Biochemist: The target is the DUF2703 domain-containing protein from Thermovirga, or possibly one domain of it. The site is largely helical and greasy, with charged side chains scattered among the hydrophobic ones. How does a binder cover such a surface without stranding a charge away from water?

The target sequence: MNKIIIRHYSATAPRCQPVDQTIDTLQKVVSEMNPKLENIGFNLELELIRDDKCKVEDINKVTLSCQEMDFEETPLEEIIGVPVDMELCPCQEGSGECRALVVEGKAFQSLPPGLILDGILRVAFSALEQLGGGCGHSCDGCHGCGG

The starting binder, an 81-residue minibinder: QQEQKERRERIAEIIKAMIKLAIEFKEVYEKWMEEYIEKEEEEDSEDKEEIAKIIEKRFDKSIEEPLKKIKRLLEEIEKMQ

Folding the sequences together gives this model.
């Protein structure tokens, strides 16, 4: 059983709509996907990390990890290969800037579920490849064939 | 010989499991992305469709590229037979 841990980072206050929308999306994704994933040997767990010292660039950050495959905690944007930027925050509390993922020139302060599913899928596929781990990485060496 | 045969069988099982995951994820993806776009964009219905296409393109690559690579690996191993 591979447990994929999804972490969301935020300060304890104040509340910001993109952060709240992202949390709501994460909760719905985990709730809907777990019954489907358990049949394939996966389980999603959401951890909400609240830290008053959370840096502005880390507010609303989402990471994935999987201990069983030694997949260290990695930001979602790194997993799916998109840049992150700081943009004017619609709630304008504190710094006035909020974290946003940029996909093909479109900035998302509130994470769409498709990006979250993309990241989870990539981690799950990597875990499946490791379950075949007797072949190691890709079997490109064909080590039993001497080549 | 036995190791190559076991490797082929494991790769085939990986492909089968990846296809199962892709079906489950794609079903949920289509439902949730449509709902997300409808709620998020109050003023721009045309942007809604563009955003969905952009994200779907990336999501489809996340399914297709790993499957293509693993299927190609299986084909190459079978040709060595």
């Amino acid at each position: 059983m591979n447990k994929i841990i999804i972490r969301h980072y935020s300060a304890t206050a104040p509340r910001c709509q993109p952060v709240d929308q992202t949390i709501d999306t994460l909760q719905k994704v985990v709730s809907e996907m777990n019954p489907k994933l358990e049949n394939i040997g996966f389980n999603l767990e959401l951890e909400l990390i609240r830290d008053d010292k959370c840096k502005v660039e880390d507010i609303n950050k989402v990471t994935l990890s999987c201990q069983e495959m030694d997949f260290e905690e990695t930001p979602l944007e790194e997993i799916i290969g998109v840049p992150v930027d700081m943009e004017l925050c619609p709630c304008q509390e504190g710094s006035g800037e909020c974290r946003a993922l940029v996909v093909e020139g479109k900035a998302f302060q509130s994470l769409p579920p498709g990006l979250i599913l993309d990241g989870i899928l990539r981690v799950a596929f990597s875990a499946l490849e490791q379950l075949g781990g007797g072949c190691g990485h890709s079997c490109d060496g064909c080590h039993g064939c001497g080549g | 010989q036995q190791e190559q045969k076991e490797r082929r069988e494991r790769i085939a099982e990986i492909i089968k499991a990846m296809i199962k995951l892709a079906i489950e994820f794609k079903e949920v993806y289509e439902k949730w992305m449509e709902e997300y776009i409808e709620k998020e964009e109050e003023e721009d219905s045309e942007d809604k469709e563009e955003i969905a296409k952009i994200i779907e393109k990336r999501f489809d690559k996340s399914i297709e590229e790993p499957l293509k690579k693993i299927k190609r690996l299986l084909e190459e191993i079978e040709k060595m037979q």

Structural biologist: It brings two helices against the site, and each mutant is compared with the template, the best design so far. All structures here, and all verdicts on whether binding rises, falls or holds, come from computation rather than measurement.

Biochemist: What does F25V do in the binder's first helix?

Structural biologist: F25 nestles among the target's M33, L37, L117, I120 and L121. With valine, the modelled interaction gets much weaker. Only M33 and L117 stay within reach, so the shorter side chain probably leaves this hydrophobic pocket underfilled.

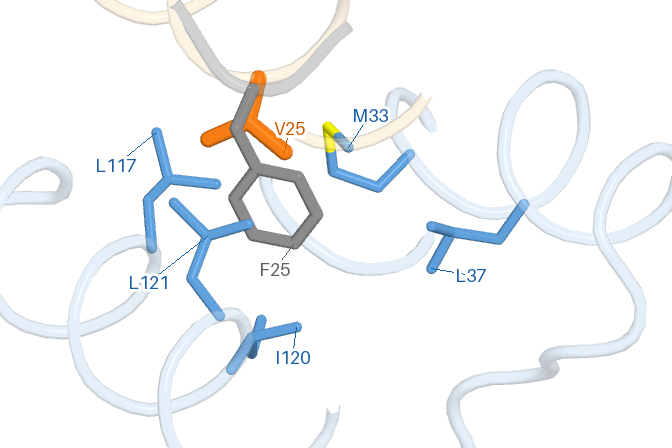
F25V beside target M33, L37, L117, I120 and L121, with the old side chain gray, the new one orange and target residues blue. The close-ups each come from a single predicted structure, whose polar contacts are dashed; the text counts only contacts that most of the models share.

Biochemist: And I63E, in the second helix?

Structural biologist: I63 rests against the target's L121. The mutant is far less likely to bind, by the model. Glutamate only grazes L121, and although the binder's R58 gains a salt bridge to target D118, trading a hydrophobic contact for a charge beside leucine is probably too costly.

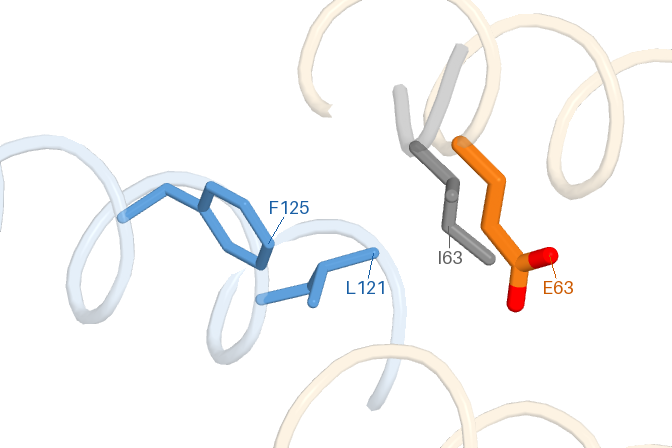
I63E with target L121 and F125.

Biochemist: What about R58N on the same helix?

Structural biologist: R58 hydrogen-bonds to the backbone of target I80 and G81. The modelled interaction gets weaker. Asparagine bonds to the target's D118 instead, apparently a poor substitute for the backbone that arginine's long side chain can reach.

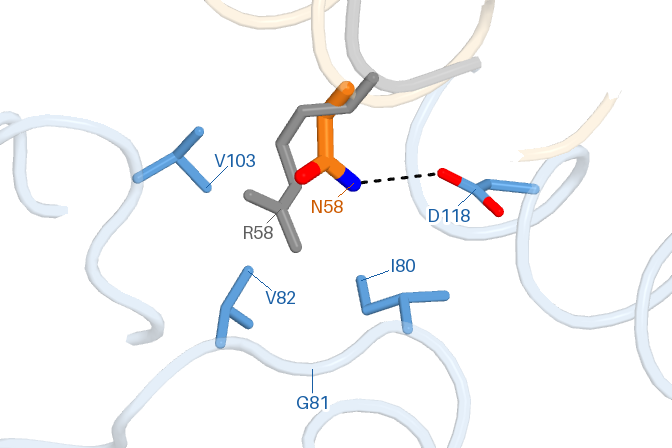
R58N with target I80, G81, V82, V103 and D118.

Biochemist: How does I77L fare?

Structural biologist: I77, late in the second helix, has no lasting contact with the target. Predicted binding stays about the same. Leucine makes no steady contact either, which probably explains the indifference. The starting design remains the template.

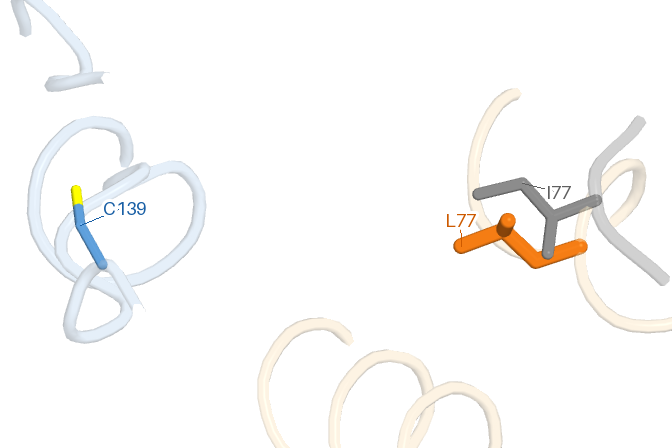
I77L with target C139.

Biochemist: Suppose A17K and Y36W come together.

Structural biologist: Both are in the first helix, where A17 touches target L128 and Y36 just brushes target F108 and P112. This mutant is more likely to bind, by the model, and becomes the template. K17 spans the target's I40 and L128, while W36 lies against its F108, P112 and P113. Lysine's hydrocarbon stem and tryptophan's broad ring could each cover more nonpolar surface, but their contributions cannot be separated.

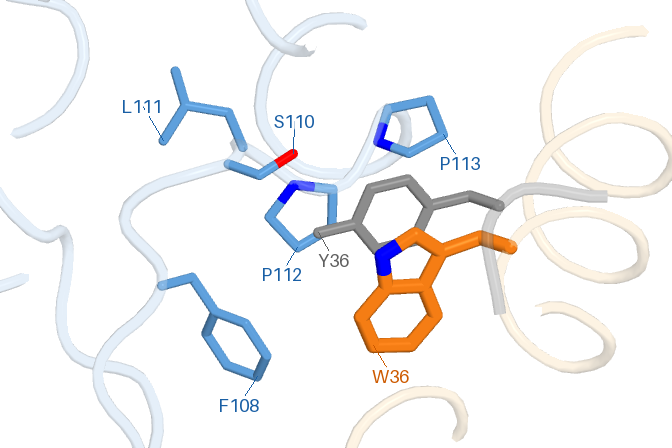
Y36W with target F108, S110, L111, P112 and P113.

Biochemist: On that template, what comes of I14E with V28A?

Structural biologist: In the first helix, I14 meets target L128 and G132, and V28 meets target M33 and K36. The modelled interaction becomes much weaker. E14 touches L131 instead, and A28 keeps only M33. A charge on a greasy patch and a loss of hydrophobic bulk are both plausible causes, and neither is isolated.

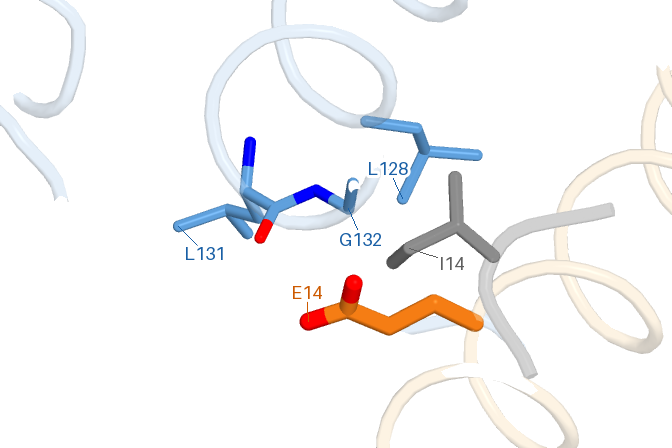
I14E with target L128, L131 and G132.

Biochemist: What happens with P66D?

Structural biologist: P66, in the second helix, leans on the target's F125. By the model, the mutant is less likely to bind. Aspartate still touches F125, but a carboxylate is presumably a poorer partner for an aromatic face than proline's nonpolar ring. Removing proline may also alter the helix's shape.

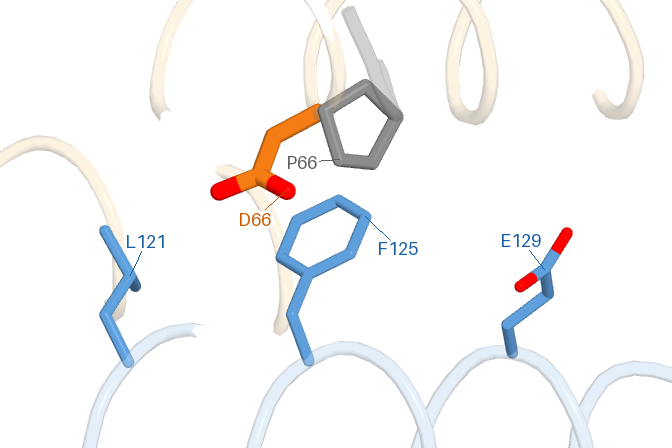
P66D with target L121, F125 and E129.

Biochemist: Take K20P together with R58F.

Structural biologist: K20, in the first helix, lies against target I40, and R58 holds the backbone of target I80 and G81. The modelled interaction gets far weaker. P20 loses I40, F58 settles against target I80, V82, V103 and L115, and the binder shifts on the site. Proline may distort the helix, and phenylalanine cannot make arginine's hydrogen bonds, so either could be responsible.

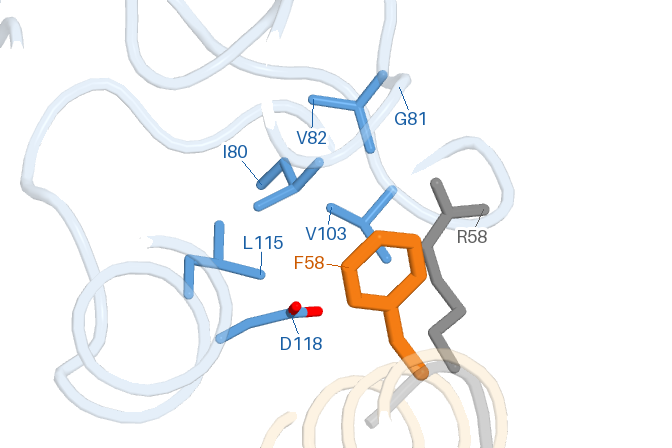
R58F with target I80, G81, V82, V103, L115 and D118.

Biochemist: And R10A with R58L?

Structural biologist: R10, in the first helix, touches target G132, while R58 has those same backbone partners. The pair is less likely to bind, by the model. A10 has no steady contact, and L58 meets target V82 and V103. R10A may contribute, but every replacement of R58 loses the backbone hydrogen bonds, which suggests that they matter. The template is unchanged.

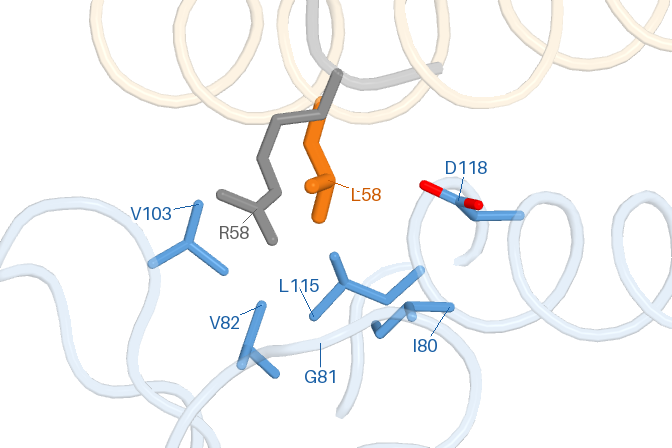
R58L with target I80, G81, V82, V103, L115 and D118.

Biochemist: What does Y29F do?

Structural biologist: Y29, in the first helix, sits against the target's G114 and L117. The modelled interaction gets stronger, and this mutant becomes the template. F29 keeps the same partners, and the binder's neighbouring V28 now reaches L117 too. The contacts change little, but losing the hydroxyl may spare a polar group from burial in a nonpolar spot.

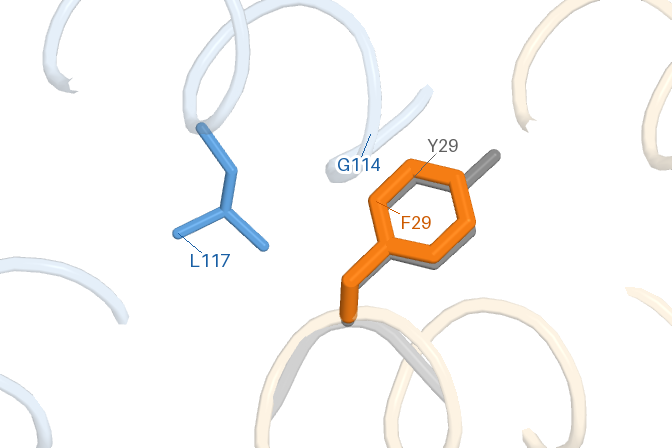
Y29F with target G114 and L117.

Biochemist: How about K20I with K39E?

Structural biologist: K20 touches target I40, while K39, in the binder's loop, has no consistent partner. The mutant is about as likely to bind, by the model, so the template stays. I20 still meets I40, and E39 remains unengaged. Isoleucine may simply do what lysine's stem does.

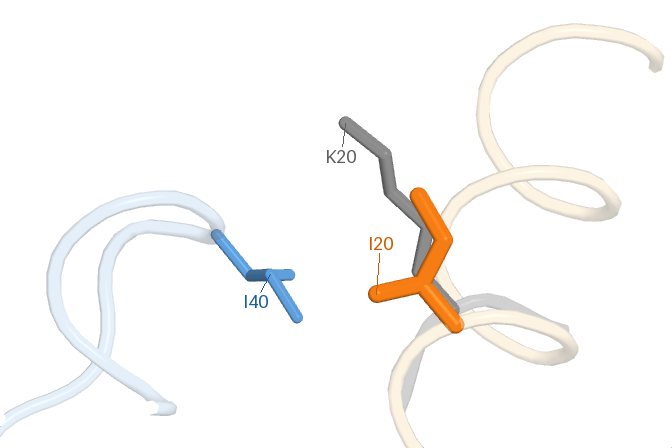
K20I with target I40.

Biochemist: What is the effect of F25L?

Structural biologist: F25 still occupies the pocket of target M33, L37, L117, I120 and L121. Leucine makes the modelled interaction much weaker. It retains only M33 and L121, and further along the helix the binder's I14 and K17 lose target L128. As with valine, hydrophobicity alone seems insufficient without the ring's size and shape.

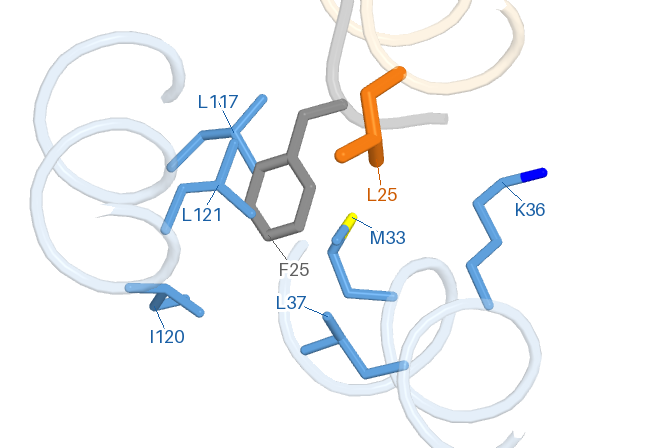
F25L with target M33, K36, L37, L117, I120 and L121.

Biochemist: And if F25L is paired with K79R?

Structural biologist: F25 starts in that pocket, and K79, at the end of the second helix, has no stable target contact. By the model, this mutant is much less likely to bind. L25 again reaches only M33 and L121, R79 finds no partner, and the binder changes position. Since F25L does comparable harm alone, it is the probable cause.

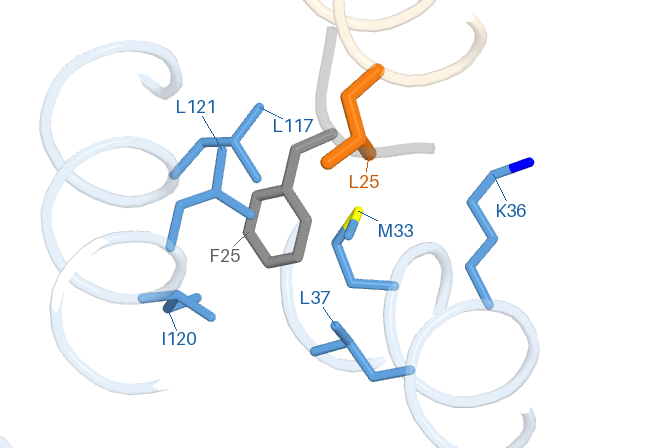
F25L, from the mutant also carrying K79R, with target M33, K36, L37, L117, I120 and L121.

Biochemist: How does P66D behave now that the template carries F29?

Structural biologist: P66 still rests on target F125. The modelled interaction weakens. D66 keeps that contact, and the binder's K69 gains a salt bridge to target E129, but this apparently cannot offset placing a charge against the aromatic ring.

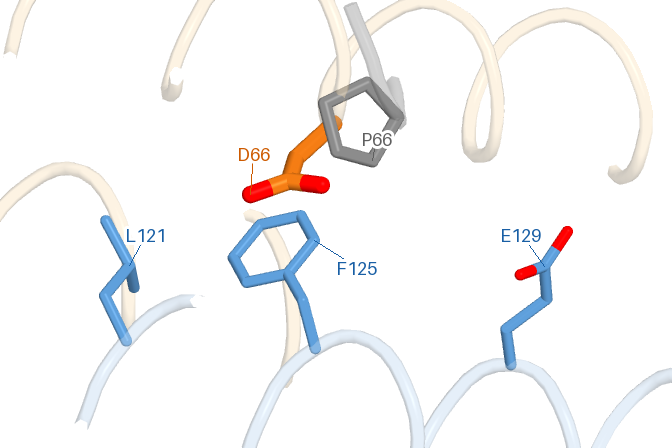
P66D on the F29 template, with target L121, F125 and E129.

Biochemist: What about R7A, early in the first helix?

Structural biologist: In this template, R7 only skims the target's C135. The modelled interaction is essentially unchanged, and the mutation is not kept. Alanine has no steady contact, so the arginine probably adds little.

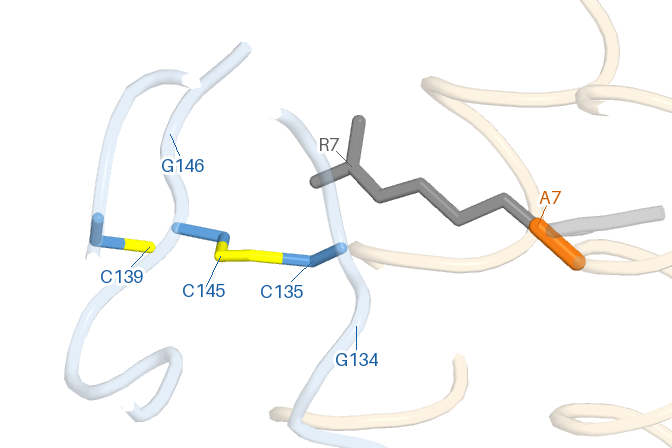
R7A with target G134, C135, C139, C145 and G146.

Biochemist: And K20I with S62T?

Structural biologist: K20 lies against target I40. S62, in the second helix, hydrogen-bonds to target D118 and R122 and nestles against the latter. The mutant is neither more nor less likely to bind, by the model, and the template stands. I20 keeps I40, while T62 preserves both hydrogen bonds and adds close contact with target D118 and L121. The shared hydroxyl probably does the useful work.

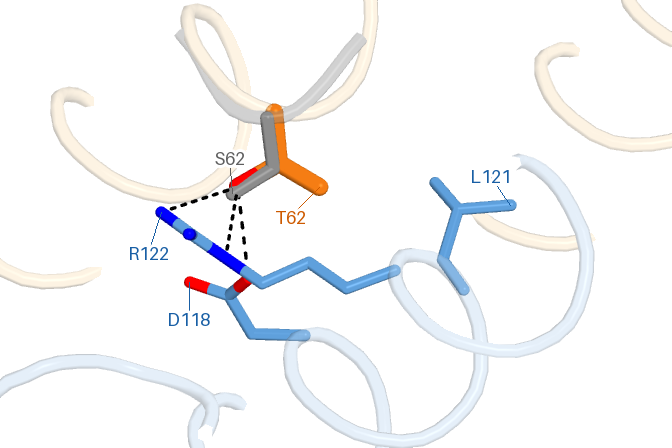
S62T with target D118, L121 and R122.

Biochemist: Which design comes out best overall?

Structural biologist: The one carrying A17K, Y36W and Y29F. By the model, it is far more likely to bind than the starting design, and its interface is predicted with confidence.

Its sequence: QQEQKERRERIAEIIKKMIKLAIEFKEVFEKWMEEWIEKEEEEDSEDKEEIAKIIEKRFDKSIEEPLKKIKRLLEEIEKMQ

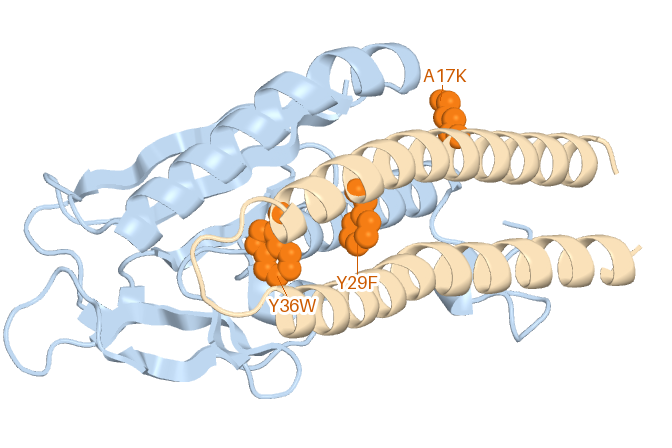
The final complex, with the target pale blue, the binder pale orange and the side chains that differ from the start shown as orange spheres.

Biochemist: So what does this target want from a binder?

Structural biologist: The predictions favor a well-filled hydrophobic center. That means F25 in the pocket of target M33, L37, L117, I120 and L121, phenylalanine over tyrosine at 29, I63 against target L121, and P66 against target F125. K17 and W36 are favored as a pair and extend the coverage, while the evidence for keeping I14 and V28 is likewise joint. The binder's M18, L21, W32, I55 and F59 also line the modelled interface, though no mutant tests them.

Among polar groups, the predictions favor R58 reaching the backbone of target I80 and G81, and are compatible with serine or threonine at 62 beside target D118 and R122. Untested salt bridges join the binder's E24, K31 and D47 to the target's K36, E32 and K106, respectively. Binder positions 7, 39 and 77 appear tolerant, and 20 accepts lysine or isoleucine.

The predictions argue against shrinking F25, putting acids at 63 or 66, or giving up R58's hydrogen bonds. Less certainly, they also disfavor an acid at 14 and a proline at 20.